Reshaping a nanobody against a RelE/ParE family toxin

The target is a type II toxin-antitoxin system RelE/ParE family toxin from Alphaproteobacteria, or possibly one domain of it: MTKRYRTTREAENDIIRLYLEGYERFGPNQADVYAAGLIAAIEMLAEHPTMVRERRELKPPVRIHRYGSHVIVYMIEDQGIAILRVRYGRENWSGDPLGRRNT

The starting binder is a nanobody, numbered sequentially along its chain and not by an antibody convention: QVQLVESVGGLVQPGDSLRLSCAASGPTVIILSRAWFRQVPGKEREFVSHIVFFGYATYADSVEGRFTISRDSAKRTVYLQMNTLAPEDTAAYYCAAKTKGFMFDIAEEAFDSWGQGTLVTVSS

Backbone model:
Amino acid sequence: MTKRYRTTREAENDIIRLYLEGYERFGPNQADVYAAGLIAAIEMLAEHPTMVRERRELKPPVRIHRYGSHVIVYMIEDQGIAILRVRYGRENWSGDPLGRRNT
Amino acid sequence: QVQLVESVGGLVQPGDSLRLSCAASGPTVIILSRAWFRQVPGKEREFVSHIVFFGYATYADSVEGRFTISRDSAKRTVYLQMNTLAPEDTAAYYCAAKTKGFMFDIAEEAFDSWGQGTLVTVSS
């Protein structure tokens, strides 16, 4: 694995969910383009991890990058970045960036 | 269990192109990703290309720019277009599928279904 990012299980599930929702609403072509663009955005963040400021006011502190209708929640690690979640942008992610209160 | 069937390979000349296909059948589970690996007899199997279910593709350095992986979701089939073939591309090519685990993991062990392999020979 030569990628400079990793995804958590939660982030992978978020990507699957956003793809399936996009497929249903807009069809496979638009869902494909959107998901591929999301991955390209993640790769750009991995290349320039500090371009987005750390939101120390959030618990836990994370970095937030908007992509389309979603936000990418990530943090920097020694060997790259960790993609923690991909949240829908109109959710209350600022109060719960990792979605730990959705039980 | 998902079953994978590769197309027939071939014997070609240096500089030729060849297209492989890998059709999936069996249960209607989501296939998270597909990959092509290749093996020269007596050597370890090596990664060639990978595509996730929404079409994002990656390549080994040795084939990038020459090979293209693509998918046809309606047919549950992926393709490997191999251009500018050279003798070092001679190998048995295997299709692999992943139905669980991490979709971007390309380790050989991450794939839970494998085709029987198809031989591509590029004459020297």

The site is a mostly helical surface bordered by a strand. The nanobody's CDR2 loop sets Phe53, Phe54 and Tyr56 against the toxin's Ile16, Tyr19, Ala35, Ile39 and Glu43, while framework Arg71 forms a salt bridge with the toxin's Asp32. From CDR3, Phe102 and Met103 gather around the toxin's Glu12, and Phe104 rests on its Ile39.

Every structure and outcome here is a computer prediction, and none has been confirmed by experiment. Each step makes one or two replacements in the incumbent, the best nanobody so far, and is judged against it.

The first step changes isoleucine 30 to serine in CDR1 and lysine 100 to proline in CDR3, and predicted affinity holds about level. Neither old residue has a lasting contact with the toxin. Ser30 now hydrogen bonds to the toxin's Tyr23 and Pro100 leans on its Ile16, but Phe104 leaves the toxin's Ile39, among other shifts. The gains and losses may cancel, and the starting design remains the incumbent.

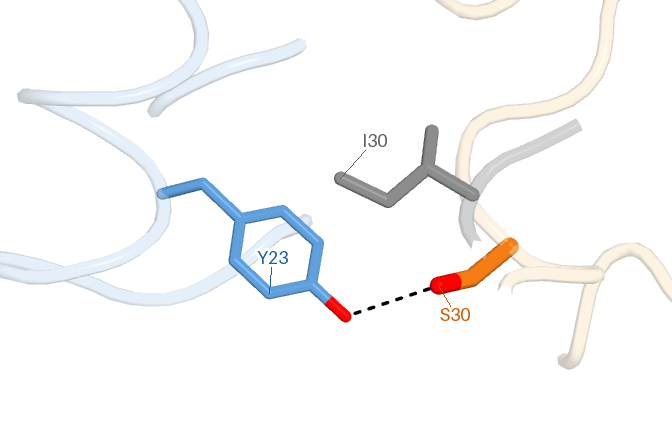
Isoleucine 30 to serine near the toxin's Tyr23, with the old binder laid onto the new pose, the old side chain gray, the new one orange and target residues blue. Only one of the repeated predictions is pictured each time, with dashes for its possible hydrogen bonds; the text follows the consensus of the predictions, so the two can differ.

Next, phenylalanine 102 to leucine and phenylalanine 104 to aspartate give a far poorer predicted binder, with no reliable pose. The original rings cover the toxin's Thr8, Arg9 and Glu12, and its Ile39, respectively. A negative charge beside that oily isoleucine is a plausible cause, though the two replacements cannot be separated.

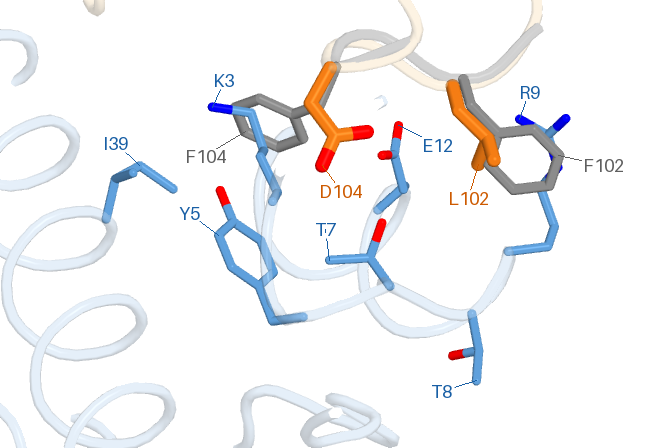
Phenylalanine 102 to leucine and phenylalanine 104 to aspartate, laid onto the earlier pose near the toxin's Tyr5, Arg9, Glu12 and Ile39.

With leucine 32 to phenylalanine in CDR1 and methionine 103 to alanine in CDR3, predicted affinity falls sharply and the nanobody's placement becomes uncertain. Leu32 only grazes the toxin's Ile16, whereas Met103 lies against Glu12 and Ile16 and hydrogen bonds to Glu12 through the backbone. Alanine could keep that bond but is too short to supply the same packing, and the new ring may crowd its neighbors.

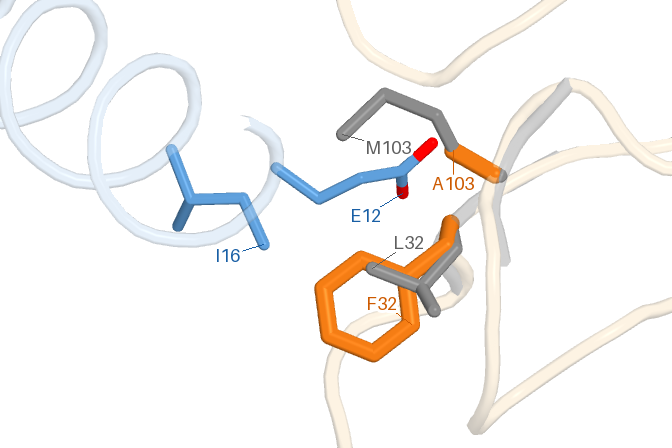
Leucine 32 to phenylalanine and methionine 103 to alanine, laid onto the earlier pose beside the toxin's Glu12 and Ile16.

Glycine 101 to tryptophan, alone in CDR3, makes predicted affinity rise sharply. Glycine hardly reaches the toxin's Glu12, but tryptophan spreads over Arg9, Glu12 and Asn13. A broad ring suits such a polar patch, since it can lie on the carbon stretches of long side chains and leave their tips in water. Phe104 also picks up the toxin's Tyr5 and Thr7, and Tyr56 its Ala36. This design becomes the incumbent.

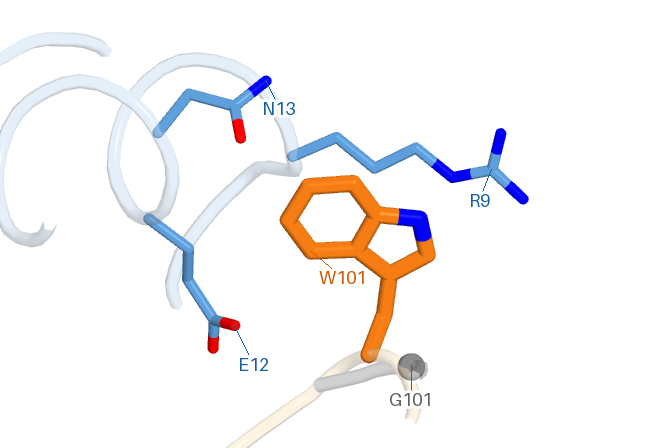
Glycine 101 to tryptophan beside the toxin's Arg9, Glu12 and Asn13.

In CDR2, phenylalanine 54 to serine with tyrosine 56 to aspartate is predicted to be very harmful, and no dependable pose emerges. The incumbent's rings cover the toxin's Tyr19, Ala35, Ala36 and Ile39, and Tyr56 hydrogen bonds to its Glu43. Small polar residues would leave that largely hydrophobic face bare, and aspartate may also repel Glu43.

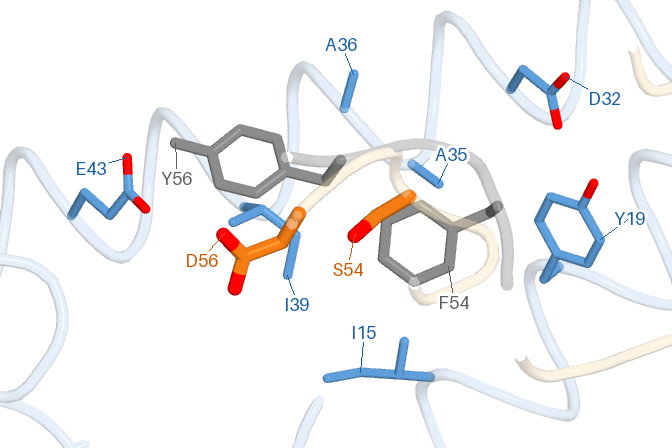
Phenylalanine 54 to serine and tyrosine 56 to aspartate, with the toxin's Tyr19, Ala35, Ala36, Ile39 and Glu43.

Changing phenylalanine 53 to methionine in CDR2 and aspartate 105 to proline in CDR3 yields a much poorer predicted binder that cannot be placed with confidence. Phe53 sits against the toxin's Ile16 and Tyr19, while Asp105 has no regular partner there. A flexible methionine may fit less well than a flat ring, or proline may distort the loop.

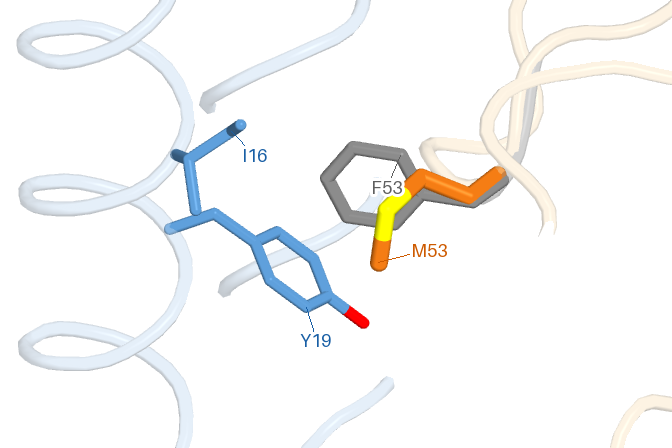
Phenylalanine 53 to methionine, laid onto the earlier pose next to the toxin's Ile16 and Tyr19.

When CDR3 takes phenylalanine 102 to glycine and isoleucine 106 to leucine, predicted affinity rises. Position 102 gives up its packing on the toxin's Thr7, Thr8, Arg9 and Glu12 and makes a backbone hydrogen bond to Glu12. Leu106 reaches the toxin's Lys3, which isoleucine did not, and Thr58 hydrogen bonds to the same lysine, although Trp101 slips off Glu12. Glycine's flexibility may let the loop settle closer, but the credit belongs to the pair. Both replacements join Trp101 in the new incumbent.

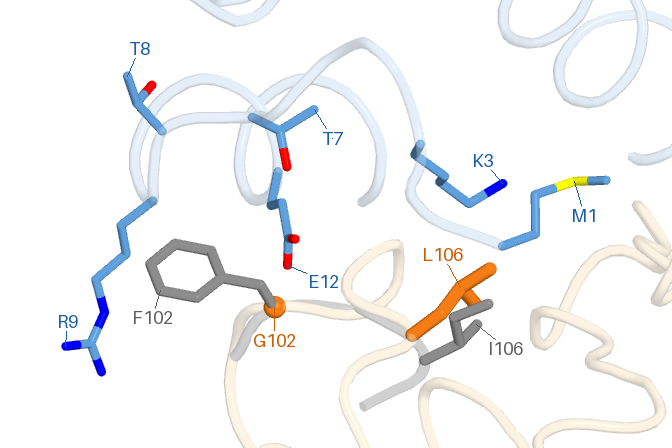
Phenylalanine 102 to glycine and isoleucine 106 to leucine, with the toxin's Lys3, Thr7, Thr8, Arg9 and Glu12.

Leucine 32 to valine together with phenylalanine 104 to leucine is predicted to be harmful. Phe104 by now spans the toxin's Lys3, Tyr5, Thr7, Glu12, Ile15 and Ile39, of which leucine keeps Tyr5 and Ile39. Valine loses the faint touch on the toxin's Ile16. The smaller footprint at 104 is the most visible change, but this step cannot show that it is the cause.

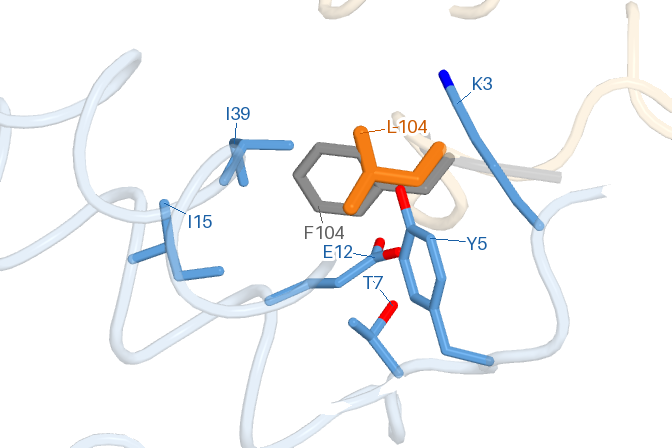
Phenylalanine 104 to leucine among the toxin's Lys3, Tyr5, Thr7, Glu12, Ile15 and Ile39.

After leucine 32 to glycine and leucine 106 to lysine, predicted affinity falls steeply. Neither new residue holds on to the target, and the toxin's Lys3 loses its contacts with Thr58, Phe104 and position 106. Two lysines side by side may repel, and removing the side chain at 32 could undermine the nanobody's own loops.

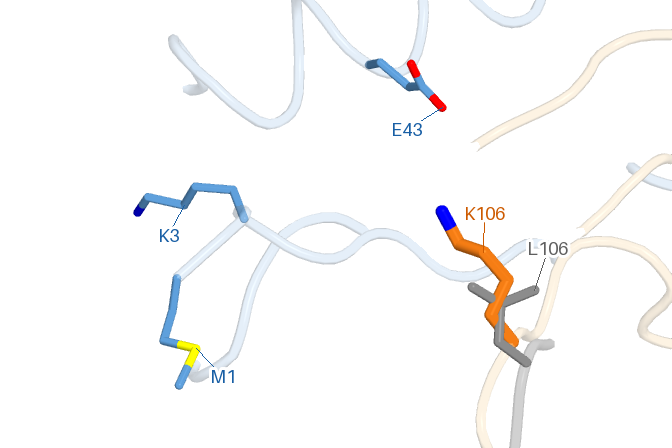
Leucine 106 to lysine near the toxin's Met1, Lys3 and Glu43.

The next pair, tyrosine 56 to phenylalanine and leucine 106 to phenylalanine, makes a poorer predicted binder. Phe56 still lies on the toxin's Ala36, Ile39 and Glu43, but it no longer reaches Ala40 and lacks the hydroxyl that bonded to Glu43. Positions 104 and 106 both lose the toxin's Lys3. Either the missing bond or a poor fit for the larger residue at 106 could be responsible.

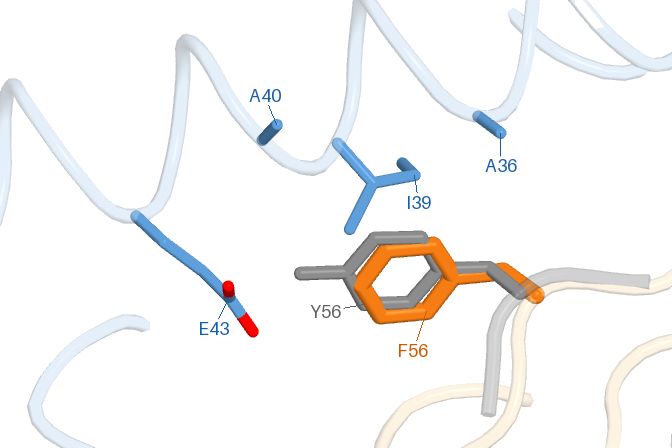
Tyrosine 56 to phenylalanine beside the toxin's Ala36, Ile39, Ala40 and Glu43.

Returning tryptophan 101 to glycine, with nothing else changed, is predicted to be harmful. The ring's packing on the toxin's Thr8 and Arg9 gives way to a light brush with Arg9 and Glu12. Further along, the toxin's Lys3 trades Thr58's hydrogen bond and Phe104's packing for a backbone bond with Phe104. The tryptophan appears to be useful in this version of the loop too.

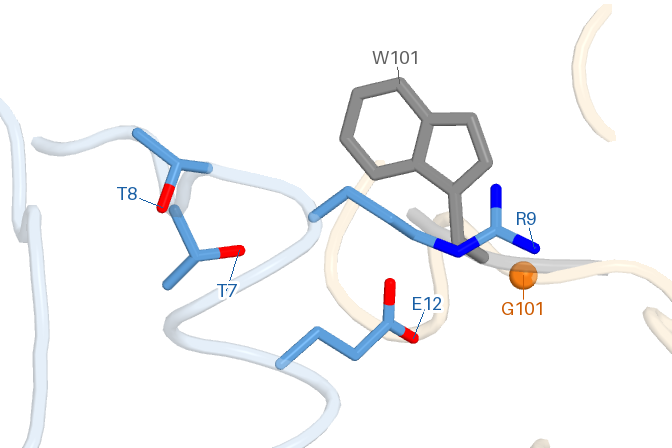
Tryptophan 101 to glycine, with the toxin's Thr7, Thr8, Arg9 and Glu12.

Lysine 98 to alanine in CDR3, combined with phenylalanine 104 to leucine, produces a better predicted binder. Position 98 stays off the target either way. Leu104 again narrows its packing to the toxin's Tyr5 and Ile39, but this time adds a backbone hydrogen bond to Lys3. Met103 shifts from the toxin's Ile16 to Ile15, Phe53 also leaves Ile16, and Phe54 gains Asp32. Since Leu104 fared differently alongside Val32, its partner seems to matter, and Ala98 may act through the loop's shape. The incumbent takes both replacements.

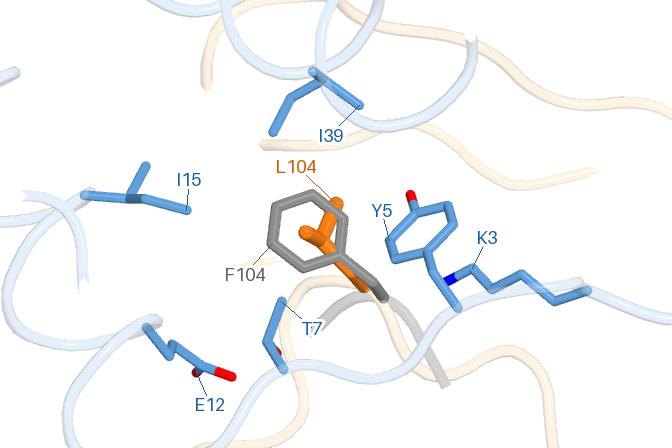
Phenylalanine 104 to leucine, shown with the toxin's Lys3, Tyr5, Thr7, Glu12, Ile15 and Ile39.

Aspartate 105 to serine and glutamate 109 to serine, both in CDR3, are predicted to be harmless, though no improvement. Asp105 only skims the toxin's Lys3, and neither Glu109 nor the serines engage the target. These charges seem dispensable, and the incumbent stands.

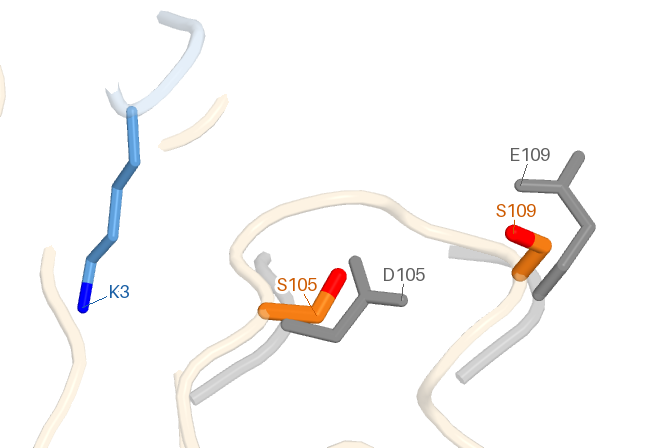
Aspartate 105 to serine and glutamate 109 to serine, with the toxin's Lys3.

Predicted affinity falls a long way with phenylalanine 53 to tyrosine and glycine 102 to asparagine. Tyr53 keeps the toxin's Tyr19 and adds Ile16, Asn102 preserves the backbone bond to Glu12, and Tyr56 loses Ala40. Such modest changes in contact do not explain so large a drop.

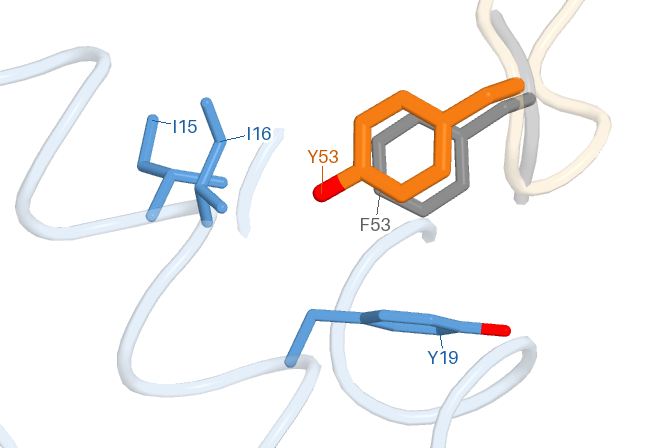
Phenylalanine 53 to tyrosine near the toxin's Ile15, Ile16 and Tyr19.

Lysine 100 to glycine plus tryptophan 101 to glycine leaves predicted affinity essentially unchanged. Position 100 remains clear of the target, while position 101 goes from covering the toxin's Arg9 and Glu12 to scarcely meeting Glu12. The contacts do not say why the ring can be spared here; a more flexible loop or the incumbent's newer replacements may compensate. The incumbent keeps Lys100 and Trp101.

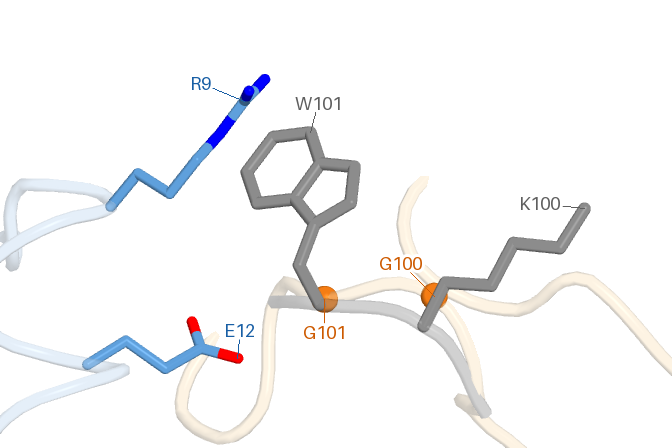
Lysine 100 to glycine and tryptophan 101 to glycine beside the toxin's Arg9 and Glu12.

Isoleucine 30 to leucine with leucine 104 to tyrosine is predicted to be severely harmful, leaving no trustworthy pose. Ile30 lies off the interface, so suspicion leans toward position 104, where leucine nestles against the toxin's Tyr5 and Ile39. Phenylalanine has fitted there, so tyrosine's extra hydroxyl may be the trouble.

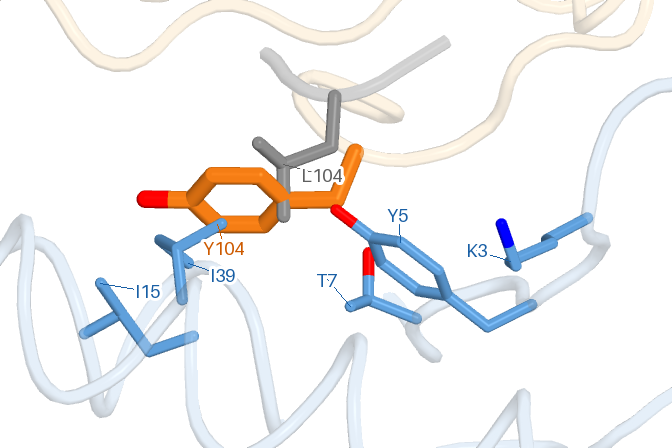
Leucine 104 to tyrosine among the toxin's Lys3, Tyr5, Thr7, Ile15 and Ile39.

With leucine 32 to valine and leucine 104 to phenylalanine, the nanobody is a poorer predicted binder. The ring regains the toxin's Lys3, Thr7 and Ile15 but gives up the backbone bond to Lys3. Phe53 and Met103 return to the toxin's Ile16, while Phe54 and Tyr56 lift off its Ala36. Val32 has now accompanied a decline with either residue at 104, which hints that Leu32 supports the loops despite its slight contact with the toxin.

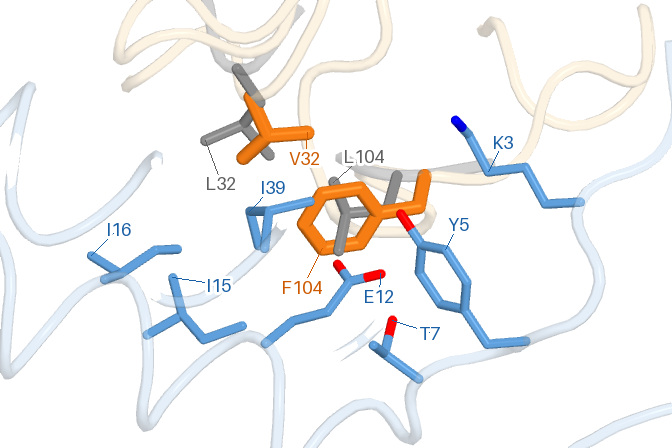
Leucine 32 to valine and leucine 104 to phenylalanine, with the toxin's Lys3, Tyr5, Thr7, Ile15, Ile16 and Ile39.

Phenylalanine 54 to tyrosine, a single replacement, makes predicted affinity fall drastically, and the complex no longer has a convincing pose. Phe54 is surrounded by the toxin's Tyr19, Asp32, Ala35, Ala36 and Ile39. The only addition is a hydroxyl, so this snug spot probably lacks either room or a hydrogen bonding partner for it.

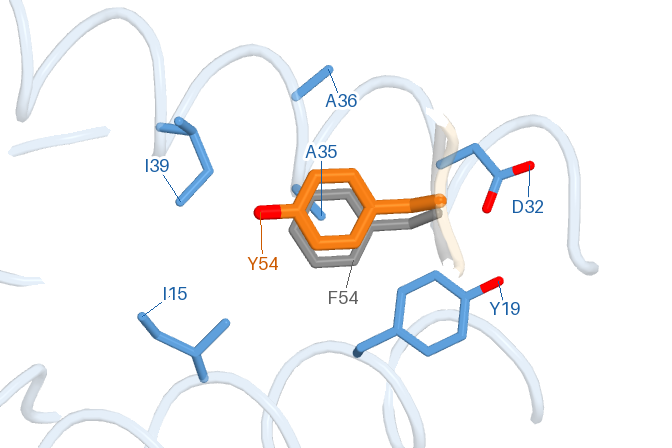
Phenylalanine 54 to tyrosine among the toxin's Ile15, Tyr19, Asp32, Ala35, Ala36 and Ile39.

Tyrosine 59 to serine in CDR2 and leucine 104 to glutamine give a far poorer predicted binder whose position on the toxin is unresolved. Tyr59 only brushes the toxin's Met1, while glutamine would put a polar amide against its Tyr5 and Ile39. That mismatch fits the results with aspartate and tyrosine at 104, although each came with a second replacement.

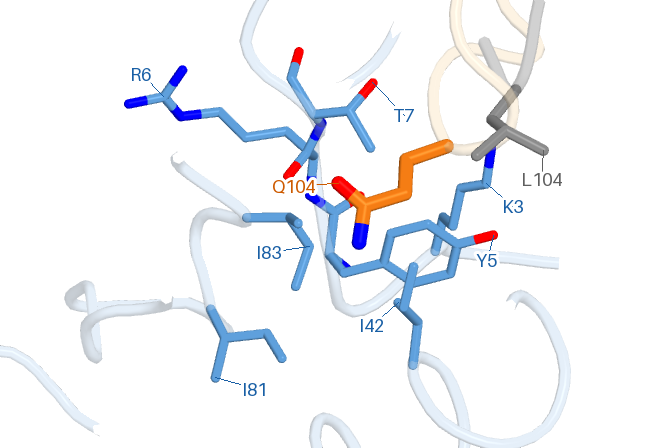
Leucine 104 to glutamine, laid onto the earlier pose near the toxin's Lys3, Tyr5, Thr7, Ile42, Ile81 and Ile83.

The best design overall carries lysine 98 to alanine, glycine 101 to tryptophan, phenylalanine 102 to glycine, phenylalanine 104 to leucine and isoleucine 106 to leucine, all in CDR3. It is a far better predicted binder than the start, with a confidently modelled interface.

Its sequence is: QVQLVESVGGLVQPGDSLRLSCAASGPTVIILSRAWFRQVPGKEREFVSHIVFFGYATYADSVEGRFTISRDSAKRTVYLQMNTLAPEDTAAYYCAAATKWGMLDLAEEAFDSWGQGTLVTVSS

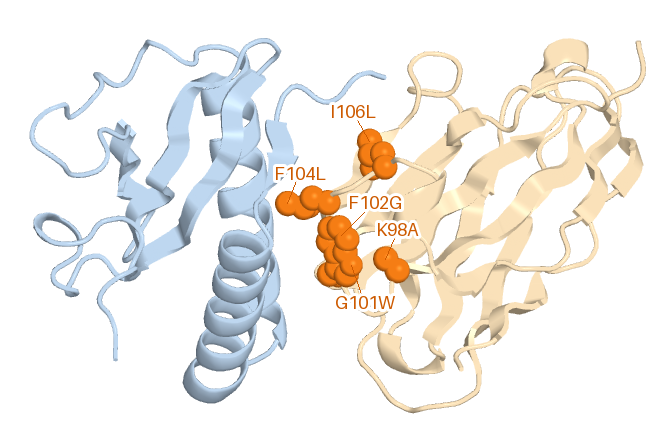
The whole final complex, with the toxin pale blue, the nanobody pale orange and side chains that differ from the start as orange spheres.

Against this toxin, the predictions favor an aromatic CDR2 on the helical face: Phe53 on the toxin's Tyr19, Phe54 between its Tyr19 and Ile39, and Tyr56 offering a hydroxyl to its Glu43. Nearby, the nanobody's Arg71 keeps its salt bridge to the toxin's Asp32. In CDR3 they favor Gly102 and Met103 making backbone bonds to the toxin's Glu12, a nonpolar residue at 104 on its Tyr5 and Ile39, and Leu106 against its Lys3. Tryptophan at 101 helps over the toxin's Arg9, though not in every context.

The clearest thing to avoid is a hydroxyl on the ring at 54. Evidence from paired replacements also argues against polar groups at 104, lysine or phenylalanine at 106, and disturbing Leu32, Phe53, Tyr56 or Met103. The predictions reward side chains whose shape and polarity match each patch, and a wider footprint alone is no guarantee.